The target is Gene 25-like lysozyme from Eubacteriales: MSLLGSDLSGEVNLRGDFGCITGLANLEAAIKRRLATPKGALFSHPEYGNPAWELIGENIDEVWVGRVCAALQECLEQEPRIRAIKITPYLYEGERLIRFNIAYQVISEQTAANLVWEVPLSGLS

The starting nanobody, numbered sequentially rather than by an antibody scheme: QVQLVESGGGLVQVGGSLRLSCVVSGSLFRFMPVGWYRQAPGKRREMVADILPDEDTDYAGSVKGRFTISRDNAKKTSYLQMNNVKPEDTGVYYCRLGDSDRYWGQGTQVTVSS

Predicted complex (target, then binder):
């Protein structure tokens, strides 16, 4: 059984590399799904999801940025297959958004990966 | 309201050094890139250096190794240290906050004399 799981396990076991690629894609999809799901949205799993969605609509300042970073960290820490989570916010006033770059390491592959989570700044002055 | 104020310009001899400062009023400075640009008479404004929130830097080839950009997030200030200046470094130096043309300072004149 691969550490990341596989949808093609029968053939992939003969070719290790293919199973590893499939498992990484499944992991990335699981992380994206967790980030996209507001915490509490799944009634039977109230701890699952991303608490940062509660913060959307609040005034954007340095404290708010810190709270979003902490919320994203909490969300990603629920995923046991990753480590070394680092969240770096960047404000792109020209695009009217704040982008949270989410860097992490996949434990089984010891490889770095990266996702983004963006918040529109329609009211930024 | 965001405002940027450059200072530190003036007359400097060829081979000399000068330090420019850009003080920014704005609560989100630490999450925004800062760029330094310059404009010589009759030329287009050109990038000199930039620095990202994580302090990663980039330089124009003409100044690499001679100029150093830095930032102090507590003071909301960016610095451009200009060493071994050349006549072609003469111009008005501007700082820009962010990734658009919205937030610019008024500029500070640097004149390199032989």
């Amino acid at each position: 059984m691969s550490l990341l799981g596989s949808d093609l396990s029968g053939e992939v076991n003969l070719r290790g590399d293919f199973g590893c690629i499939t498992g990484l894609a499944n992991l990335e999809a699981a992380i994206k799904r967790r980030l996209a799901t507001p915490k509490g949205a799944l009634f039977s799993h109230p701890e699952y999801g991303n608490p940062a969605w509660e913060l959307i609509g609040e005034n954007i300042d340095e404290v708010w940025v810190g709270r979003v970073c902490a919320a994203l960290q909490e969300c990603l820490e629920q995923e046991p297959r990753i480590r070394a989570i680092k969240i770096t916010p960047y404000l792109y006033e020209g695009e009217r958004l704040i982008r949270f770059n989410i860097a992490y390491q996949v434990i089984s592959e010891q490889t770095a990966a990266n996702l983004v989570w963006e918040v529109p700044l329609s009211g930024l002055s | 309201q965001v405002q940027l104020v450059e200072s530190g310009g003036g007359l400097v001899q060829v081979g000399g050094s000068l330090r420019l400062s850009c003080v920014v009023s704005g609560s989100l400075f630490r999450f925004m890139p800062v760029g330094w640009y310059r404009q010589a008479p009759g030329k287009r404004r050109e990038m000199v250096a930039d620095i990202l929130p994580d302090e990663d830097t980039d330089y124009a080839g003409s100044v690499k190794g001679r100029f150093t950009i830095s930032r102090d997030n507590a003071k909301k200030t960016s610095y451009l240290q200009m060493n071994n200046v050349k006549p072609e470094d003469t111009g008005v130096y501007y700082c820009r906050l962010g990734d658009s043309d919205r937030y610019w300072g008024q500029g500070t004149q640097v004149t390199v004399s032989s």

Every structure and binding outcome here is a computational prediction, and none has been measured.

The first variant makes two CDR1 replacements, R30Q and M32K. Arg30 forms a salt bridge with the target's Glu62, and Met32 lies against its Leu91 and Glu93. Against the starting design, the variant ties on predicted affinity and is set aside. Gln30 hydrogen-bonds to Glu62, while Lys32 keeps the Leu91 contact and pairs with Glu93, so one salt bridge may simply offset another.

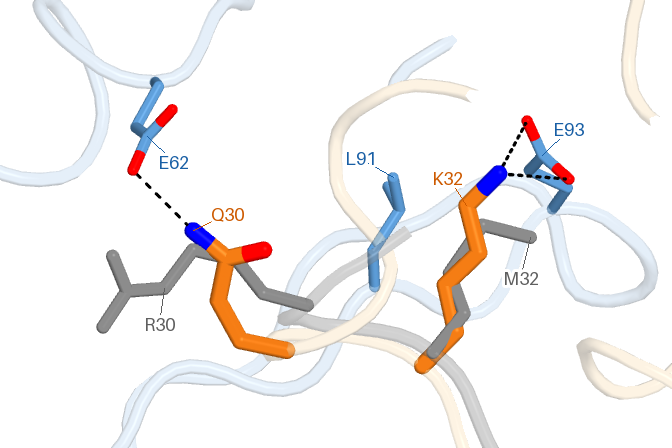
R30Q and M32K beside target Glu62, Leu91 and Glu93, with old side chains gray, new ones orange and target residues blue. Only one of the repeated predictions is pictured each time, with dashes for its possible hydrogen bonds; the text goes by what most predictions agree on, which may be fewer bonds.

Next come L28F, D54S, G98F and D99N. Leu28 rests on target Asp61 and Leu91, Asp54 hydrogen-bonds to Tyr90, and Gly98 grazes Glu93. In CDR3, Asp99 lies against the target's Tyr92 and hydrogen-bonds to the backbone of Glu93 and Gly94. Honestly, this looks like a large step backward in predicted binding. No reliable pose emerges, so the cause is hard to place.

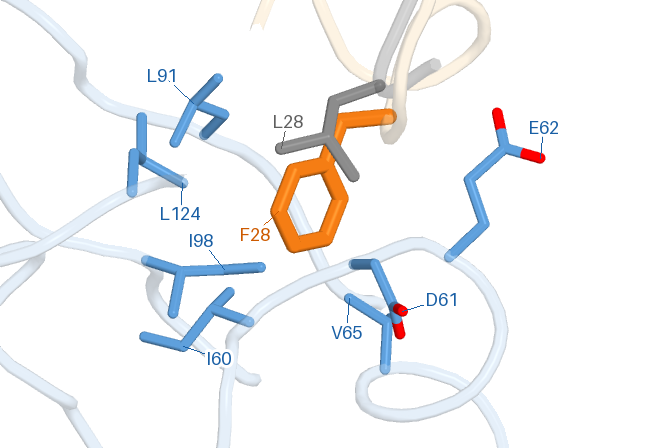
L28F among target Ile60, Asp61, Glu62 and Leu91.

G98P, D99P and S100F rewrite the CDR3 stretch facing the target's Glu93, to which Asp99 and Ser100 both hydrogen-bond. This form is predicted to perform far worse than the starting design, and its placement is uncertain. Prolines restrict the backbone and lack an amide hydrogen, which could disrupt that bonding.

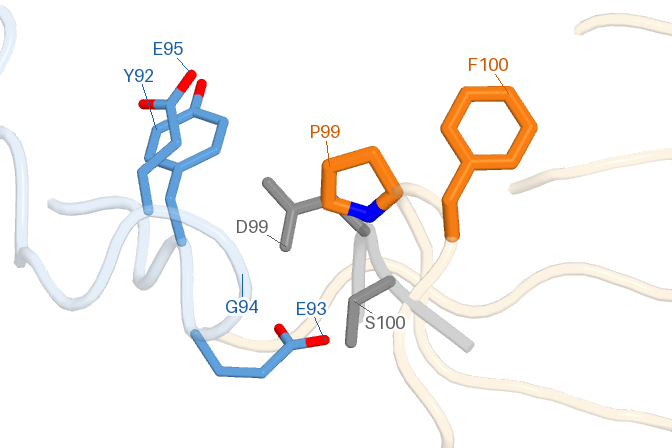
D99P and S100F, overlaid on the earlier pose, near target Tyr92, Glu93 and Gly94.

F31I, D99A and Y103F revisit Asp99 and alter two aromatics. Phe31 sits against target Glu62, Val65 and Pro89 and makes a main-chain hydrogen bond with Leu91, while Tyr103 leans on Glu93. The complex is expected to be much weaker. The model finds no convincing arrangement, perhaps because a ring and a hydrogen-bonding carboxylate disappear together.

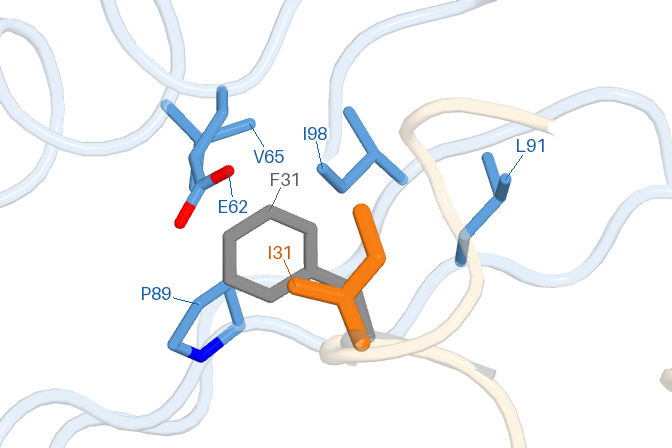
F31I, overlaid on the earlier pose, near target Glu62, Val65, Pro89 and Leu91.

With S27N, G98S and Y103H, the old residues contribute less: Ser27 brushes target Glu62, and Gly98 and Tyr103 border Glu93. Predicted affinity is about level, and the starting design stays. The nanobody shifts, losing Tyr103's contact and some made by Asp54 and Asp99, but its Val2, Pro33 and Leu52 now meet target Glu93, Tyr92 and Tyr90, respectively. These changes may balance out.

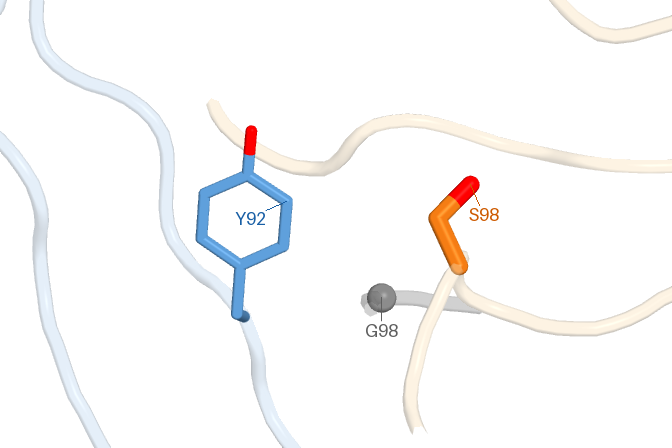
G98S near target Tyr92, with the old binder overlaid on the new pose.

R30N, P53A and D99L replace the partner of target Glu62, a CDR2 proline resting on Tyr90, and the aspartate that holds the Glu93 loop. In the prediction, this looks like a major setback. There is no trustworthy pose, though leucine plainly cannot supply aspartate's side-chain hydrogen bonds.

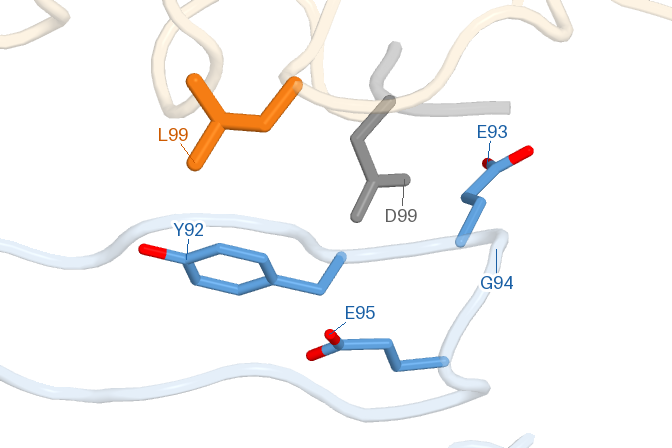
D99L beside target Tyr92, Glu93, Gly94 and Glu95.

M32H, D99T and Y103D all change residues that touch the target's Glu93. This form performs far worse computationally and cannot be placed with confidence. Besides losing Asp99, it may suffer from bringing a new negative charge toward an acidic loop.

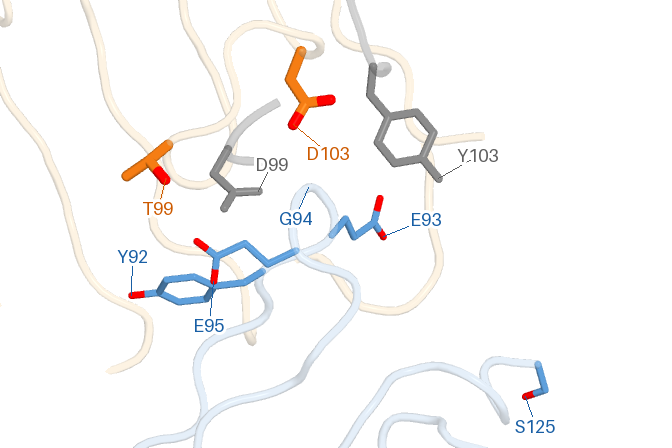
D99T and Y103D near target Tyr92, Glu93, Gly94 and Glu95.

F31Y and M32Y alter the neighbors that meet the target's Pro89 to Glu93 segment. The complex is predicted to bind less tightly than the starting design. Two adjacent tyrosines might crowd this surface, but the pose is too uncertain to tell.

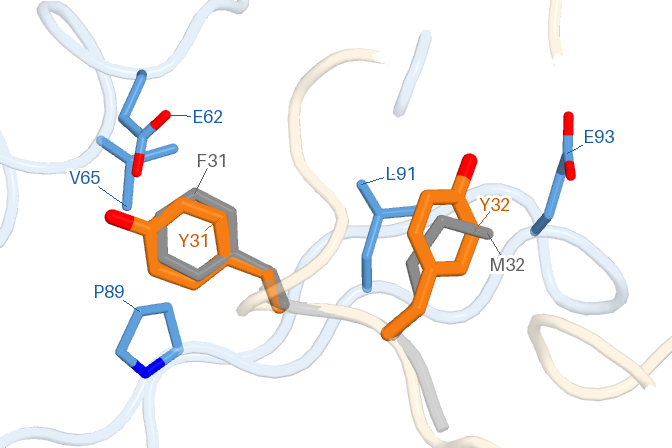
F31Y and M32Y by target Glu62, Val65, Pro89, Leu91 and Glu93.

R30Q returns with P33I, replacing the arginine paired with target Glu62 and a proline that skims Leu91. The variant wins on predicted affinity and becomes the best design so far. Gln30 again hydrogen-bonds to Glu62, Ile33 makes no lasting contact, and Asp99 reaches the backbone of target Glu95. The salt bridge appears dispensable. Removing the proline may let CDR1 settle differently, though neither replacement is tested alone.

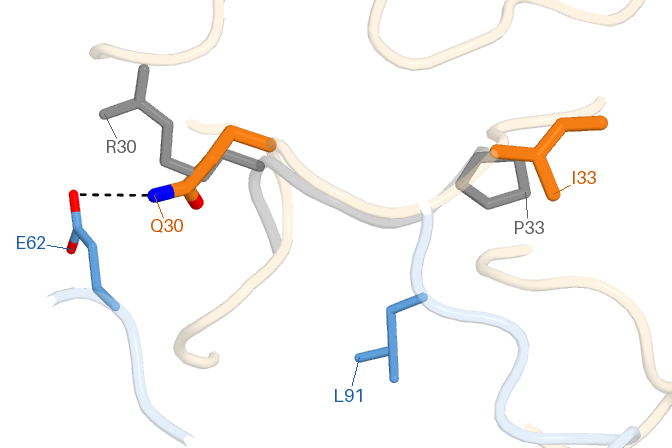
R30Q and P33I with target Glu62 and Leu91.

On that background, F31Y, M32N and P53V change residues lying against target Pro89, Leu91 and Tyr90, respectively. Modelled binding takes a big step backward. No dependable pose results, possibly because too much nonpolar packing along this strand is disturbed at once.

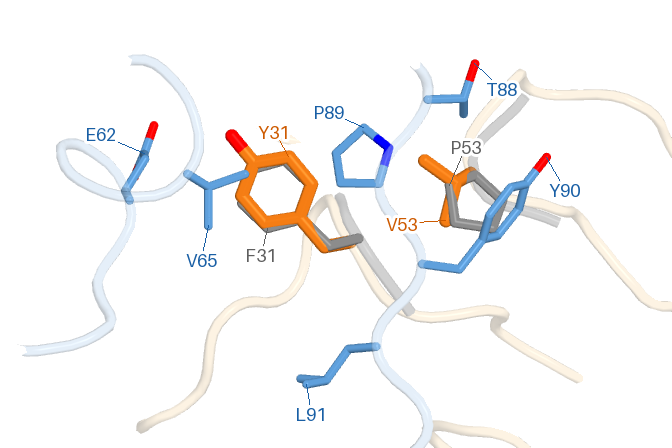
F31Y and P53V along target Thr88, Pro89, Tyr90 and Leu91.

The next variant carries L28F, L52D and D56N. Leu28 contacts target Asp61 and Leu91, Leu52 only brushes Tyr90, and Asp56 has no steady partner. This form is predicted to outperform the best design so far and takes its place. Phe28 extends the contact to target Ile60 and Glu62, adding a hydrogen bond to Glu62 from its backbone. Asp52 settles against Tyr90, Asn56 just reaches it, and Asp54 trades its Tyr90 hydrogen bond for a salt bridge with target Lys86. Both the broader ring and the rearranged CDR2 could be helping.

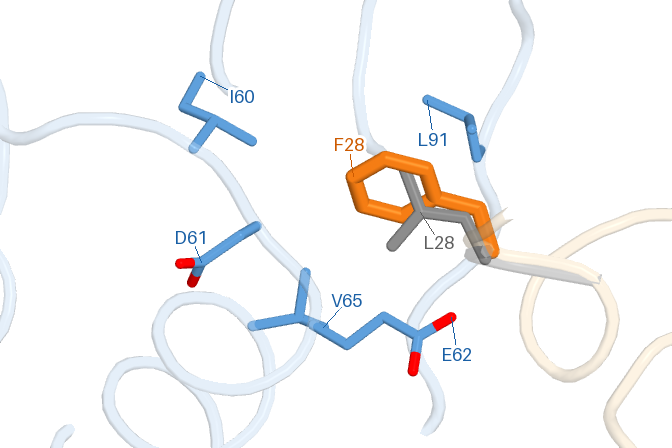
L28F among target Ile60, Asp61, Glu62, Val65 and Leu91.

D52K, D99S and Y103F follow, at positions touching target Tyr90, the Tyr92 to Glu95 segment, and Glu93, respectively. The complex is expected to bind far less tightly. Lys52 and Phe103 keep their predecessors' packing, but Ser99 makes only a hydrogen bond to target Glu95, and Asp54 leaves Lys86 for Tyr90. Losing both the loop grip and the salt bridge is a likely explanation.

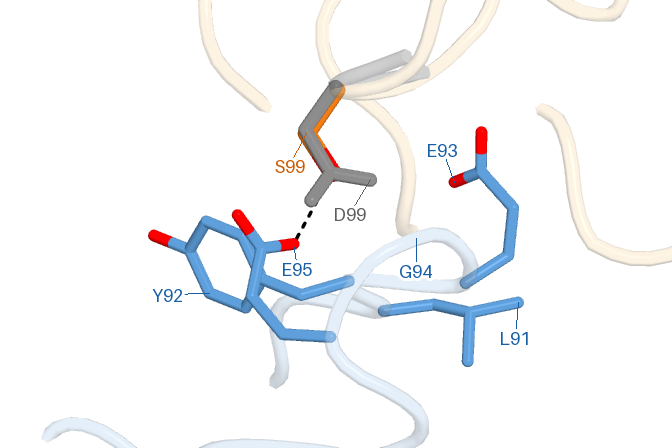
D99S beside target Tyr92, Glu93, Gly94 and Glu95.

P53F and L97V replace the proline on target Tyr90 and a leucine that scarcely reaches Glu93. The variant loses heavily on predicted affinity. With no credible pose, one can only suspect that phenylalanine is too bulky or that the loop needs proline's shape.

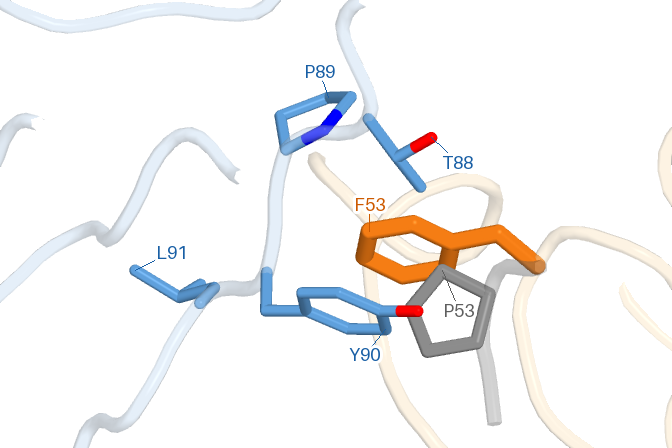
P53F near target Thr88, Pro89, Tyr90 and Leu91.

L97M and D99Y change that same peripheral leucine and the aspartate bonded to the backbone of target Glu93, Gly94 and Glu95. As modelled, this is a step backward. Met97 has no stable contact, and Tyr99 packs against target Tyr92 without any of the hydrogen bonds. Aromatic packing seems a poor substitute for them.

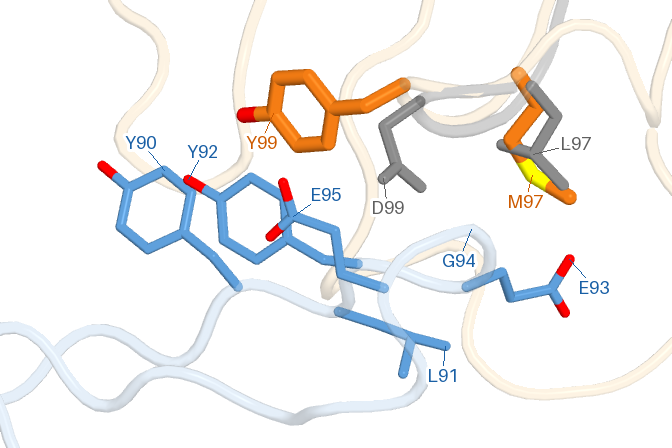
D99Y and L97M near target Tyr90 through Glu95.

D52S, D54T and Y103R replace the aspartate on target Tyr90, the aspartate on Lys86 and Thr88, and the tyrosine on Glu93. Predicted performance falls far below the best design so far. Ser52 loses contact, and Thr54 retains only Thr88. Arg103 gains a salt bridge to Glu93, but Ser100 loses a hydrogen bond there, and the new pairing apparently cannot make up for a loosened CDR2.

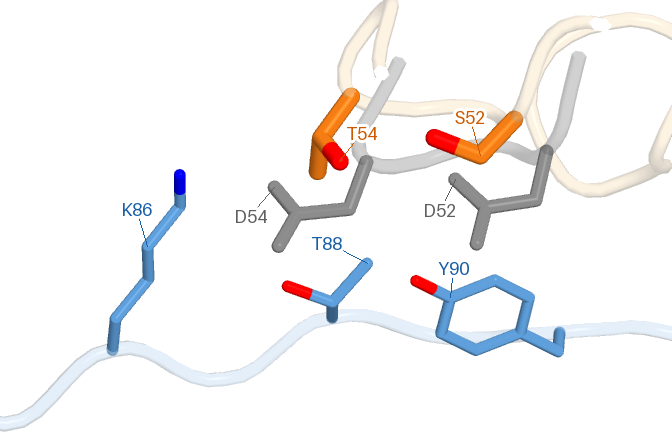
D54T and D52S facing target Lys86, Thr88 and Tyr90.

F31Y and D54E enlarge the ring on target Glu62, Val65 and Pro89 and lengthen the acid paired with Lys86. The complex is predicted to bind about as tightly as the best design so far, which stays. Tyr31 drops Glu62 but keeps the rest, including the main-chain bond to Leu91, while Glu54 exchanges Lys86 for packing and a hydrogen bond on Tyr90. Tyrosine can evidently fit at 31, so the earlier losses involving it may reflect its companions or the background.

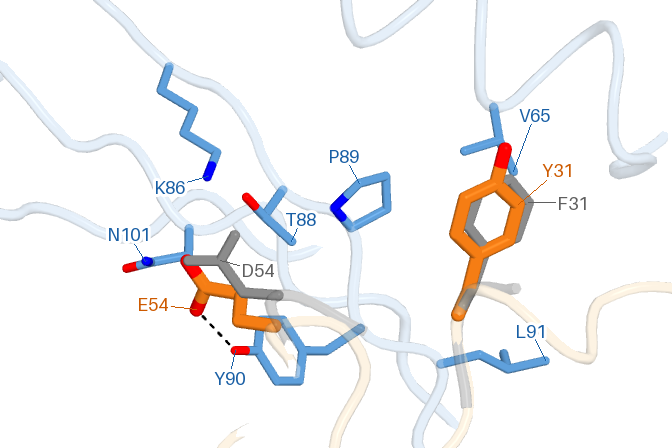
F31Y and D54E with target Val65, Lys86, Thr88, Pro89, Tyr90 and Leu91.

S27Y, D52F, D54N and D99T alter a serine now resting on target Glu62 and the three aspartates engaging Tyr90, Lys86 and the Glu93 loop. Computed binding looks much poorer. The pose is unresolved, plausibly because CDR2 and CDR3 lose their polar anchors together.

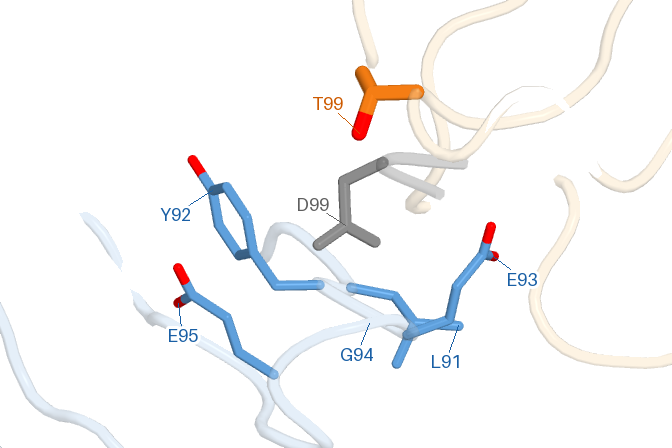
D99T near target Tyr92, Glu93, Gly94 and Glu95.

M32K now appears with E55D, S100T and R102K. Met32 lies on target Leu91, Glu55 has no regular contact, Ser100 hydrogen-bonds to Glu93, and Arg102 grazes it. This form is predicted to perform better than the best design so far and is kept. Lys32 preserves the Leu91 packing and adds a salt bridge to Glu93, against which Thr100 now packs. Asp52 gains a hydrogen bond to Tyr90, Asp99 lets go of Glu95, and Asp55 and Lys102 make no steady contact. Lysine's nonpolar stem and charged tip suit its two neighbors, but it only tied when paired with R30Q earlier, so the credit remains shared.

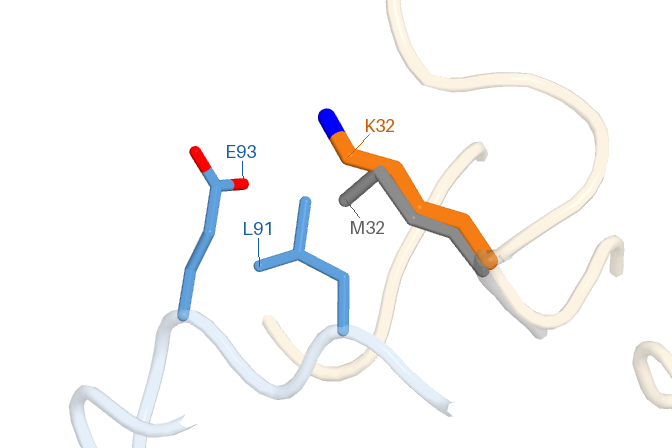
M32K beside target Leu91 and Glu93.

This is the best design overall, with a confidently modelled interface and far better predicted binding than the start: QVQLVESGGGLVQVGGSLRLSCVVSGSFFQFKIVGWYRQAPGKRREMVADIDPDDNTDYAGSVKGRFTISRDNAKKTSYLQMNNVKPEDTGVYYCRLGDTDKYWGQGTQVTVSS

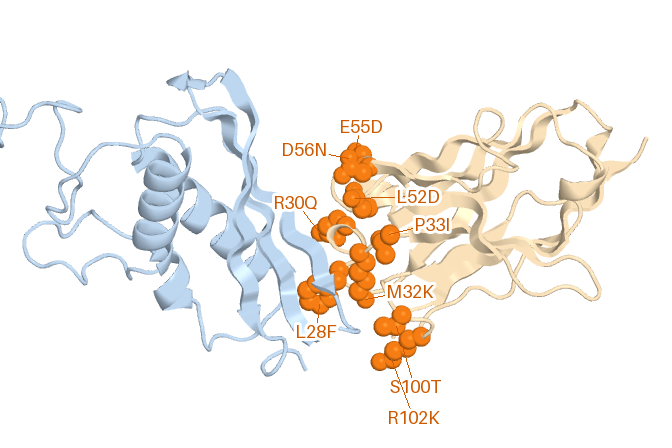
The final complex, with the target pale blue, the binder pale orange and side chains that differ from the start as orange spheres.

The predictions favor a binder that follows the target's strand from Lys86 to Tyr92 and holds the loop beyond it. In CDR1, they favor Phe28 across target Asp61, Glu62, Leu91 and Leu124, and an aromatic at 31 on Val65 and Pro89, with its main chain bonded to Leu91. Neutral Gln30 suffices for Glu62, while Lys32 serves both Leu91 and Glu93. In CDR2, they favor Asp52 and Pro53 on target Tyr90 and an acid at 54 reaching Lys86 or Tyr90. In CDR3, they favor Asp99 bonded to the backbone of target Glu93 and Gly94, despite the nearby negative charge, with a small residue such as Thr100 alongside.

The things to avoid are replacing Asp99 or Pro53 and removing the acids at 52 and 54. Every variant that does so loses predicted affinity, although each also carries other replacements.